# Designing a nanobody against RaiA

Target, the ribosome-associated translation inhibitor RaiA from Verrucomicrobiota: MNPNRNVEIVGRRLELTESIRGKVSEMVGKLCEHDSDISRIRVELELERHSKTHQGEFIAKGHLDDHRNHFDVSARGNDLYKAISELGDKLDRLIRNKSRRRVTQRRNPSPIEFDVELPKTGTDGI

Starting nanobody: QVQLVESGGGLVQAGGSLRLSCAASGSTLFIIIMGWYRQAPGKQRELVAAIFYSGKIKYADSVKGRFTLSRDNAKNTVYLQMNSLKPEDTAVYYCNVLKFGDYWGQGTQVTVSS

Computed backbone of the complex, before any changes:
Amino acid sequence: MNPNRNVEIVGRRLELTESIRGKVSEMVGKLCEHDSDISRIRVELELERHSKTHQGEFIAKGHLDDHRNHFDVSARGNDLYKAISELGDKLDRLIRNKSRRRVTQRRNPSPIEFDVELPKTGTDGI
Amino acid sequence: QVQLVESGGGLVQAGGSLRLSCAASGSTLFIIIMGWYRQAPGKQRELVAAIFYSGKIKYADSVKGRFTLSRDNAKNTVYLQMNSLKPEDTAVYYCNVLKFGDYWGQGTQVTVSS
């Protein structure tokens, strides 16, 4: 049981609106429901501009500490909310695979292939 | 920027009941988790019960079936109904709110006498 959870959100070259904060809160809440051992989650949201194309790309980076595990993942795209959802899905799969390792360690290893699920629509915030 | 107001602690005999309440005010948007922890003398603070943004509730194994957490969303208030109290439930009970920031109440003493 982790009484001291540290949850952070950082924006780089983009403003953290209430809508963005709500989306991240839904994602973090889902992760915390599935893993009670999380001690730290840091979400970095970034707009990256490429000088060649003059186009921007959004990056959602997640850093999650879970007892002895450290997960560093990212998702990219031209839609920030989709990137946040994909980040959450990646972290959720890693957390669930951690729990399943004790049960499924006898299975043959598969090539890394993510189950692609539609992002879960969050419930209304409080 | 979240203020927590706790109430309901006290002294009770083993087998008795208490109901704790915690009202959150101030910047209450995007609460991720709200609930109760407890700390007995010489022990680490431990989760008792928490309700998540989705409405899912988790309990410590030691209180399952005896304690019930509930939420009034209109008031941003959680209640902990504690039944069949035991001396080992004696602790300071803390309300906790997690958002982007971790917020704690002042604590309320629960003492269960045999």
């Amino acid at each position: 049981m982790n009484p001291n959870r540290n949850v952070e959100i950082v924006g780089r070259r983009l403003e953290l609106t209430e809508s963005i904060r709500g989306k991240v809160s839904e994602m973090v809440g889902k992760l915390c429901e599935h893993d009670s051992d999380i001690s730290r989650i840091r979400v970095e949201l970034e707009l990256e501009r490429h000088s060649k194309t003059h186009q921007g790309e959004f990056i959602a980076k997640g850093h999650l500490d879970d007892h002895r595990n450290h997960f560093d993942v990212s998702a990219r795209g031209n839609d920030l909310y989709k990137a946040i959802s994909e980040l959450g899905d990646k972290l959720d799969r890693l957390i669930r695979n951690k729990s399943r390792r004790r049960v499924t360690q006898r299975r043959n290893p598969s090539p890394i292939e993510f189950d692609v699920e539609l992002p879960k629509t969050g419930t209304d915030g409080i | 920027q979240v203020q927590l107001v706790e109430s309901g602690g006290g002294l009770v005999q083993a087998g008795g009941s208490l109901r704790l309440s915690c009202a959150a005010s101030g910047s209450t948007l995007f609460i991720i988790i709200m609930g109760w922890y407890r700390q007995a003398p010489g022990k680490q603070r431990e989760l008792v019960a928490a309700i998540f943004y989705s409405g899912k509730i988790k309990y410590a194994d030691s209180v399952k079936g005896r304690f019930t957490l509930s939420r009034d969303n209109a008031k941003n208030t959680v209640y902990l109904q504690m039944n069949s109290l035991k001396p080992e439930d004696t602790a300071v009970y803390y309300c906790n709110v997690l958002k982007f920031g971790d917020y704690w109440g002042q604590g309320t003493q629960v003492t269960v006498s045999s």

The site combines a helical face of the target, running from Glu18 to Glu33, with its N-terminal loop and the strand that follows. The nanobody's CDR1 and CDR2 lie against the helix, CDR3 reaches across to the strand, and framework residues meet the target's Met1 and Pro3. Both chains are numbered sequentially, without an antibody numbering scheme.

Every structure and binding effect described here is computed rather than measured. Each variant is compared with its parent, the best design up to that point, and all mutations are in the nanobody.

## 1. p.Tyr53Lys

This CDR2 mutation is predicted to boost binding. The tyrosine rests against target Glu26, whereas the lysine hydrogen-bonds to neighbouring Ser25. A flexible, positive side chain plausibly suits this polar, acidic patch better than a ring. Elsewhere, nanobody Phe30 gains contact with target Arg21, and nanobody Asp102 bonds to the backbone of target Arg5. Lys53 is carried forward.

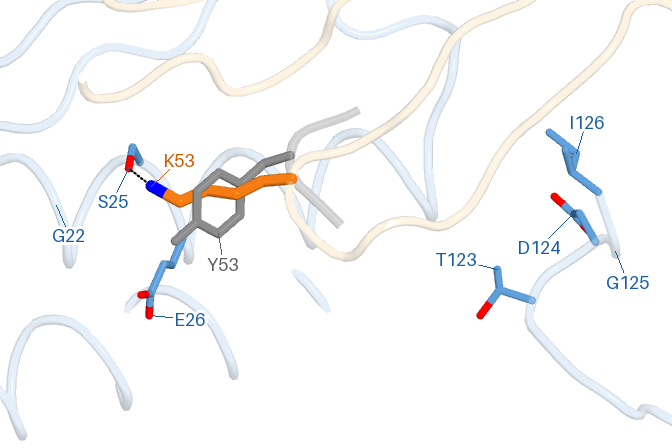
The p.Tyr53Lys site near target Gly22, Ser25 and Glu26, with the old side chain gray, the new one orange and target residues blue. Only one of the repeated predictions is pictured each time, with dashes for its possible hydrogen bonds; the text counts only contacts that most of the models share.

## 2. p.Lys58Phe

Predicted binding is reduced by this CDR2 substitution. Lys58 only grazes target Ser36, and phenylalanine finds no lasting partner. So small a contact explains little, though a ring may be poorly suited to this polar edge.

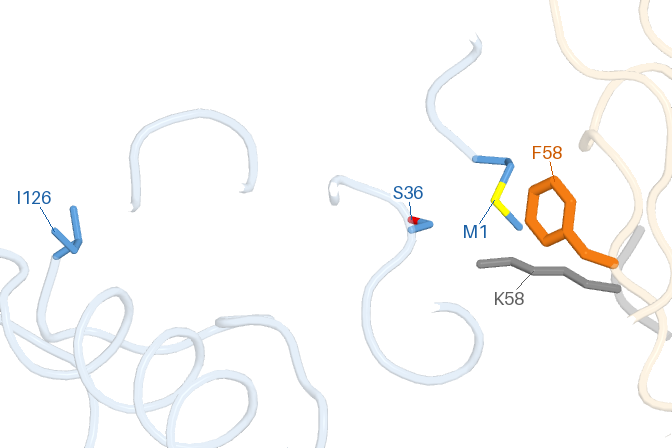
Position 58 in p.Lys58Phe, with target Met1, Ser36 and Ile126.

## 3. p.Leu98Gln

Glutamine at this CDR3 position is predicted to diminish binding sharply. Leu98 nestles against target Arg5 and Val7. Glutamine hydrogen-bonds to Arg5 but gives up the packing, and nanobody Asp102 loses its bond to the Arg5 backbone. The new polar contact apparently cannot replace a hydrophobic fit.

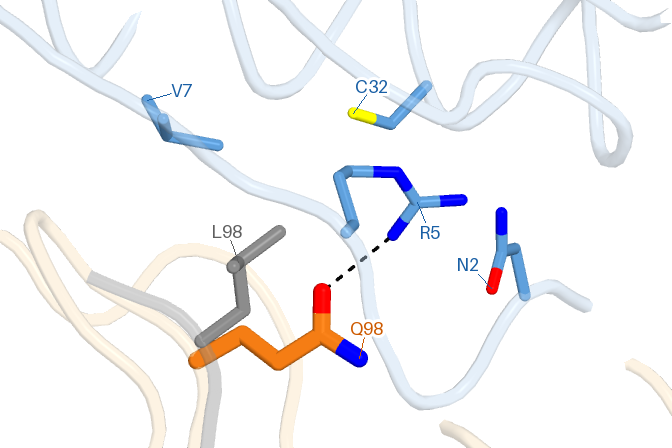
The p.Leu98Gln substitution among target Asn2, Arg5, Val7 and Cys32.

## 4. p.Lys99Trp/p.Asp102His

Together, these CDR3 mutations reduce predicted binding. Position 99 merely brushes target Val7 with either side chain. His102 retains the bond to the target's Arg5 backbone, adds one to the Asn4 backbone and leans on both residues. The richer contacts do not account for the decline, and neither mutation can be blamed alone.

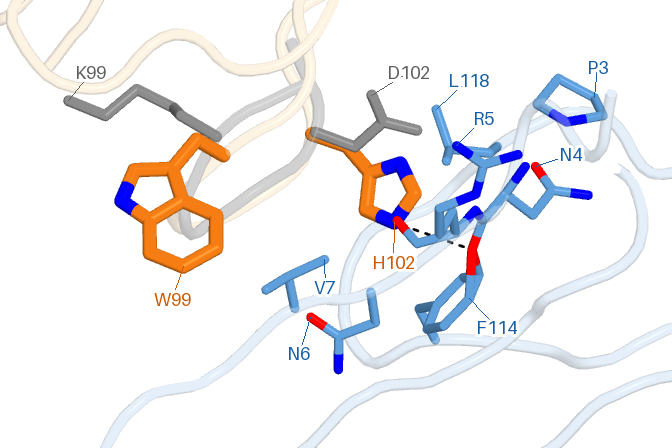
The p.Lys99Trp/p.Asp102His sites near target Pro3 to Val7, with the parent laid onto the variant's pose.

## 5. p.Phe30Ile

With isoleucine at this CDR1 position, predicted binding falls. Phe30 spreads over target Glu18, Arg21 and Gly22, but isoleucine reaches only Arg21. Glycine leaves an open patch on a helix, which a flat ring probably covers better than a branched side chain.

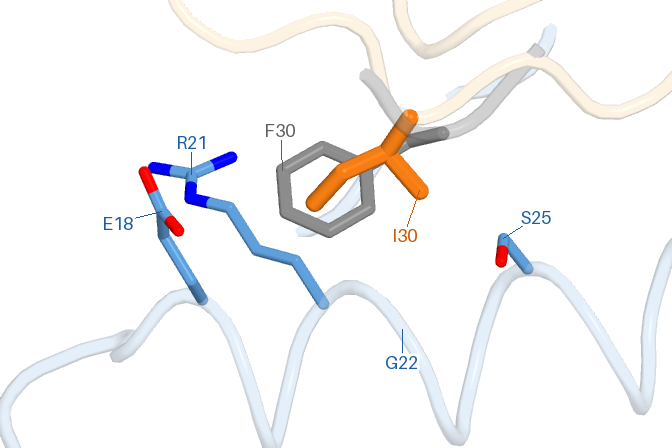
The p.Phe30Ile substitution beside target Glu18, Arg21, Gly22 and Ser25.

## 6. p.Phe30Leu/p.Ile33Ala

This CDR1 pair is predicted to diminish binding greatly. Leucine, like isoleucine before it, holds on to target Arg21 alone. Alanine loses the contact that Ile33 makes with target Cys32. Packing thins at both ends of the helical face, and the shares of the two mutations cannot be separated.

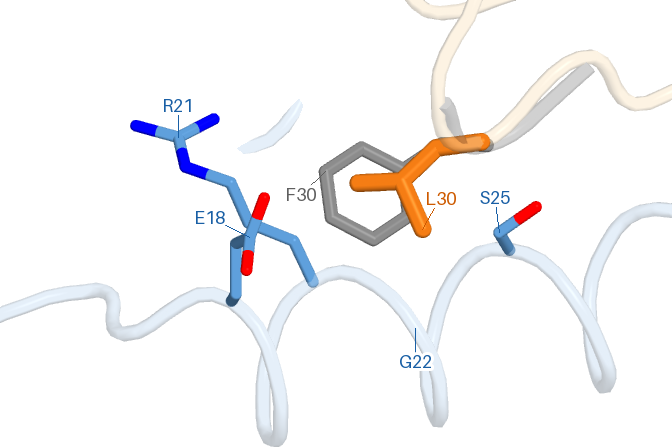
The p.Phe30Leu substitution with target Glu18, Arg21, Gly22 and Ser25.

## 7. p.Leu29Ile/p.Phe100Ile

Predicted binding drops steeply with this pair. In CDR1, position 29 loses a marginal contact with target Glu18. In CDR3, Phe100 bridges the target's strand (Val7, Ile9) and helix (Arg21, Val24, Ser25), while isoleucine keeps only Ile9 and Val24. Nanobody Asp102 also loses its bond to the target's Arg5 backbone. An underfilled groove at position 100 is the likelier cause, although it is not tested alone.

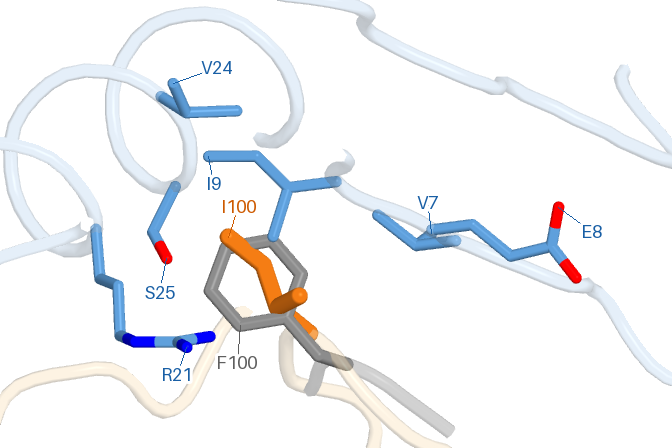
The p.Phe100Ile substitution between target Val7 and Ile9 and target Arg21, Val24 and Ser25.

## 8. p.Leu29Ser/p.Lys99Ser

With serine at both positions, predicted binding is improved. Ser29 gives up leucine's faint touch on target Glu18, and Ser99 skims target Val7 as lysine does. The contacts offer no explanation. Small polar residues may simply suit these peripheral loop positions, but neither can be credited individually. Both serines join Lys53 in the new parent.

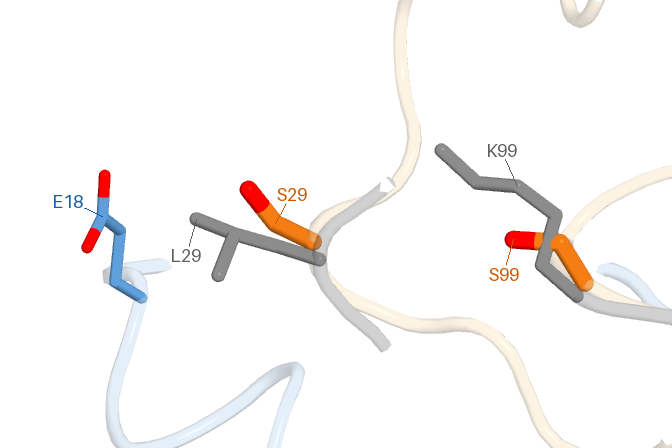
The p.Leu29Ser/p.Lys99Ser sites, with target Glu18.

## 9. p.Leu98Ile/p.Phe100Met

These CDR3 substitutions are predicted to diminish binding severely. In the parent, Leu98 covers target Arg5 and Val7, and Phe100 fills the groove between strand and helix. The variant cannot be placed reliably on the target, so its contacts are unknown. Both replacements are hydrophobic, which suggests that shape matters too at one or both positions.

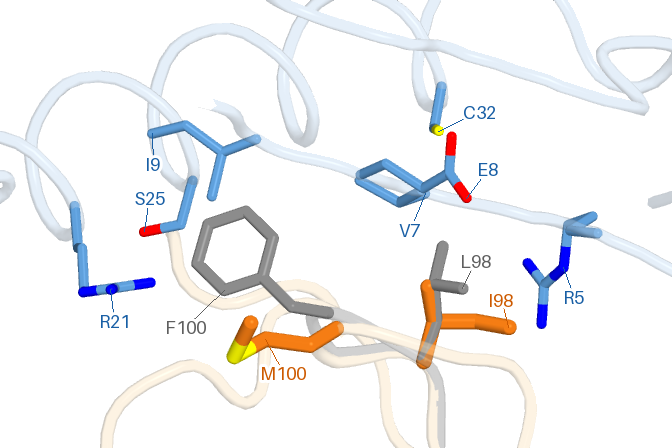
The p.Leu98Ile/p.Phe100Met variant laid onto the parent's pose, near target Arg5, Val7, Ile9, Arg21 and Ser25.

## 10. p.Phe52Glu/p.Ser99His

Here predicted binding is greatly reduced. The parent's Phe52, in CDR2, lies against target Met1, Cys32 and Glu33, while Ser99 hardly meets target Val7. No trustworthy arrangement of the complex emerges for the variant. Glutamate would remove a hydrophobic surface and bring negative charge close to Glu33, a plausible penalty, but His99 may also contribute.

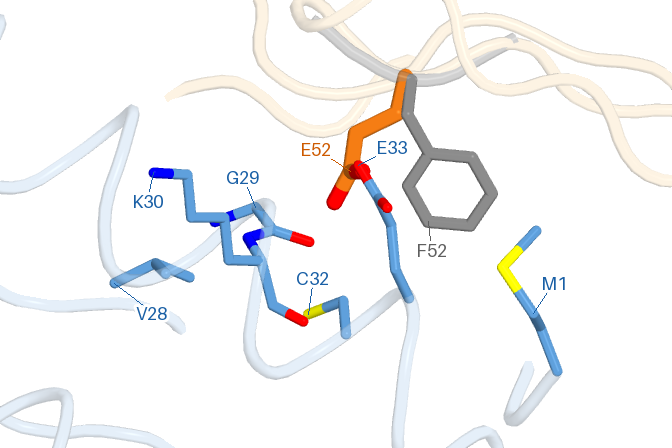
The p.Phe52Glu substitution near target Met1, Gly29, Cys32 and Glu33, with the variant laid onto the parent's pose.

## 11. p.Phe30His

Histidine in place of this CDR1 phenylalanine is predicted to diminish binding. The contacts with target Glu18, Arg21 and Gly22 disappear, and the nanobody shifts. Its Ile32 trades target Val28 for Glu26, and its Arg45 and Lys58 meet target Asn4 and Glu33. Nanobody Tyr37 and Phe52 lose target Pro3 and Met1, respectively. Given the earlier aliphatic replacements, position 30 seems to need a ring that is both broad and hydrophobic.

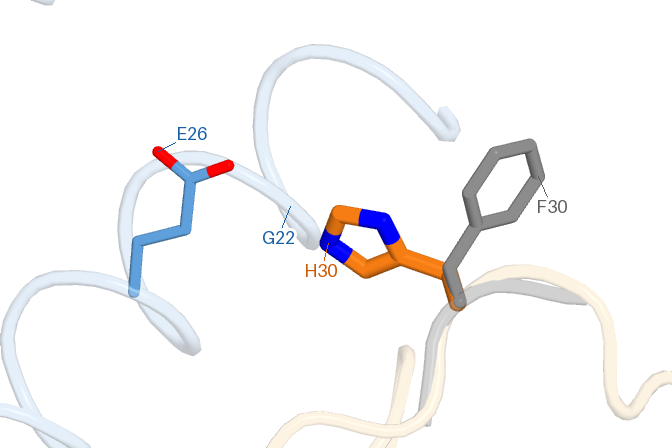
The p.Phe30His substitution near target Gly22 and Glu26, with the parent laid onto the variant's pose.

## 12. p.Lys53Tyr

Restoring the original CDR2 tyrosine reduces predicted binding. In this parent, Lys53 only grazes target Ser25 and Glu26, and tyrosine makes no persistent contact. The preference for lysine thus holds in both backgrounds, perhaps owing more to its charge near Glu26 than to a particular hydrogen bond.

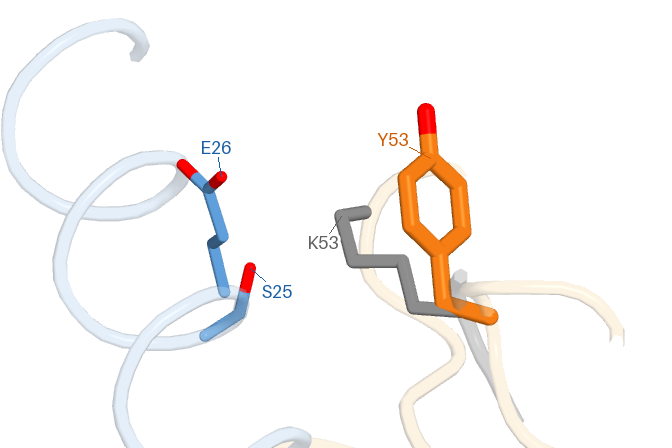
The p.Lys53Tyr substitution beside target Ser25 and Glu26.

## 13. p.Phe52Trp

Enlarging this CDR2 ring causes a large drop in predicted binding. Tryptophan touches the same target residues as phenylalanine: Met1, Cys32 and Glu33. Over in CDR3, however, Asp102 loses its bond to the target's Arg5 backbone. The local contacts do not explain the loss, but the extra bulk may disturb how the nanobody sits.

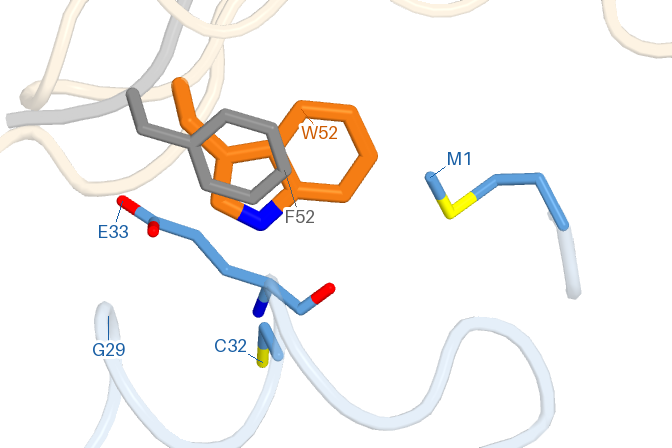
The p.Phe52Trp substitution among target Met1, Gly29, Cys32 and Glu33.

## 14. p.Ser99Lys/p.Asp102His

Predicted binding is reduced for this CDR3 pair. Position 99 stays at the fringe of target Val7. In this parent, Asp102 forms a salt bridge with target Arg5 as well as bonding to its backbone. Histidine gives up the salt bridge, bonds to the Pro3 and Arg5 backbones and rests on Asn4 and Arg5.

Nanobody Lys58 gains a hydrogen bond to target Ser36, and nanobody Gly101 pairs backbone to backbone with target Val7, but nanobody Asn96 loses its bond to Arg5. Both His102 variants fall below their parents, yet each also has a large residue at position 99, so the cause remains open.

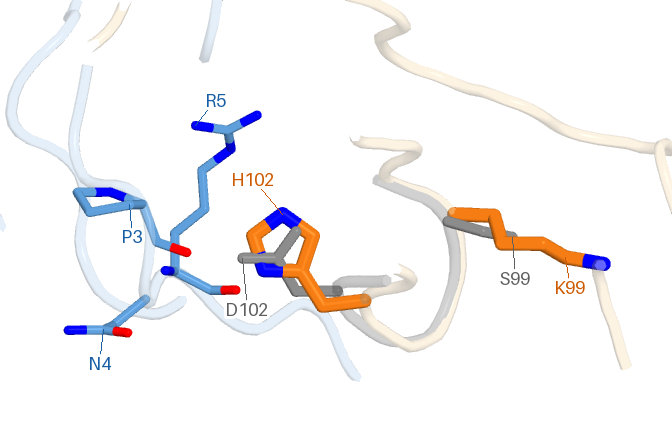
The p.Ser99Lys/p.Asp102His sites, with target Pro3, Asn4 and Arg5.

## 15. p.Asp102Asn

Swapping this CDR3 acid for its amide is predicted to boost binding. The salt bridge with target Arg5 goes, but asparagine lies against that residue and hydrogen-bonds to the backbones of both Pro3 and Arg5. Nanobody Gly101 also gains the backbone bond with target Val7.

An amide can donate as well as accept hydrogen bonds, which probably suits this exposed backbone. The preceding variant makes similar bonds without benefit, so compact size or the residue at position 99 may matter too. Asn102 is carried forward.

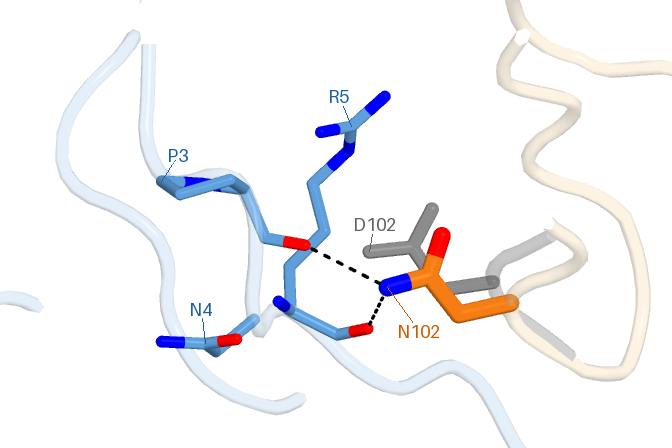
The p.Asp102Asn substitution beside target Pro3, Asn4 and Arg5.

## 16. p.Asn102Tyr

Tyrosine at the same position is predicted to diminish binding substantially. It keeps the bond to the target's Pro3 backbone, adds one to Asn4 and spreads over Pro3, Asn4 and Arg5, but loses the Arg5 backbone bond. Nanobody Lys58 gains a bond to the backbone of target Glu33. A close fit to the Arg5 backbone appears to be worth more than broader contact.

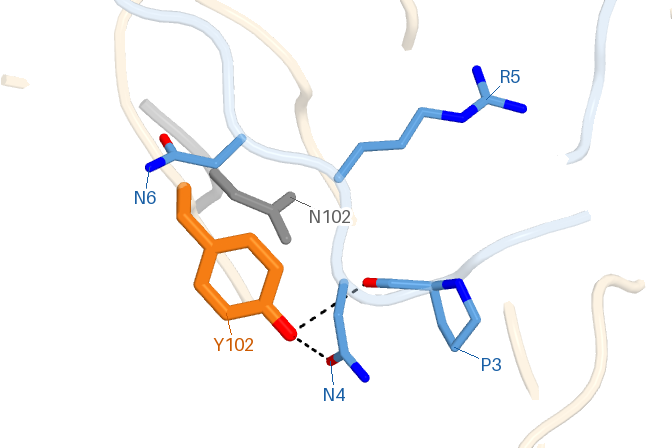
The p.Asn102Tyr substitution along target Pro3, Asn4, Arg5 and Asn6.

## 17. p.Ile33Pro/p.Ser99Leu

A steep fall in predicted binding accompanies this pair. The parent's Ile33 contacts target Met1 and Cys32, while Ser99 remains marginal at target Val7. The variant's placement is too uncertain to describe new contacts. Proline could remove packing and distort the end of CDR1, but its effect cannot be separated from that of Leu99.

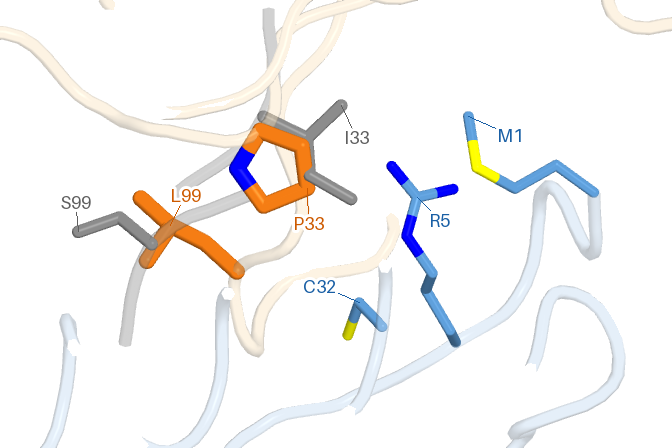
The p.Ile33Pro/p.Ser99Leu variant laid onto the parent's pose, with target Met1, Arg5 and Cys32.

## What the target asks of a binder

The best design is variant 15, p.Leu29Ser/p.Tyr53Lys/p.Lys99Ser/p.Asp102Asn. Its predicted binding is far better than that of the starting nanobody, and its interface is modelled with confidence.

Final nanobody: QVQLVESGGGLVQAGGSLRLSCAASGSTSFIIIMGWYRQAPGKQRELVAAIFKSGKIKYADSVKGRFTLSRDNAKNTVYLQMNSLKPEDTAVYYCNVLSFGNYWGQGTQVTVSS

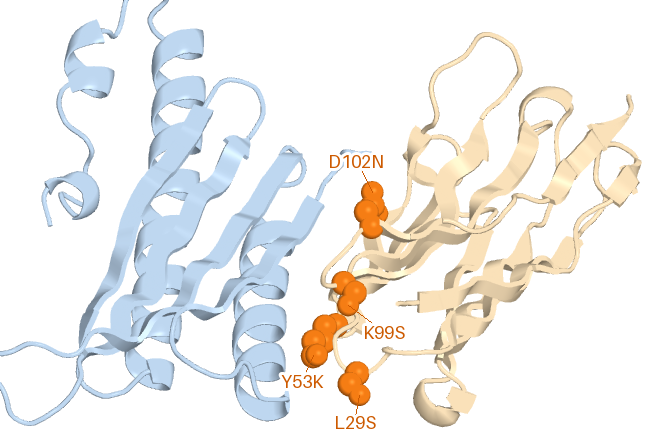
The final complex, with the target pale blue, the nanobody pale orange and side chains that differ from the start as orange spheres.

The predictions favor keeping the nanobody's hydrophobic core. Phe30 covers the target helix at Gly22, Phe52 and Ile33 meet target Cys32, Leu98 rests on target Arg5 and Val7, and Phe100 spans strand and helix. The evidence is direct for positions 30, 52 and 98, and comes from paired mutations for 33 and 100. Nanobody Ile32, Tyr37, Leu47 and Trp104 add packing but are untested.

Around this core, the predictions favor polar side chains: lysine at 53 near target Glu26, lysine at 58 by target Ser36, and serines at 29 and 99, supported as a pair. At 102 they favor a compact amide that bonds to the target's N-terminal backbone, alongside the untested hydrogen bonds from nanobody Asn96 and Gly101.

They argue against shrinking the core residues or making them polar, against enlarging Phe52, and against bulky rings at 53, 58 and 102. On this target, a well-fitting side chain tends to fare better than one that simply touches more residues.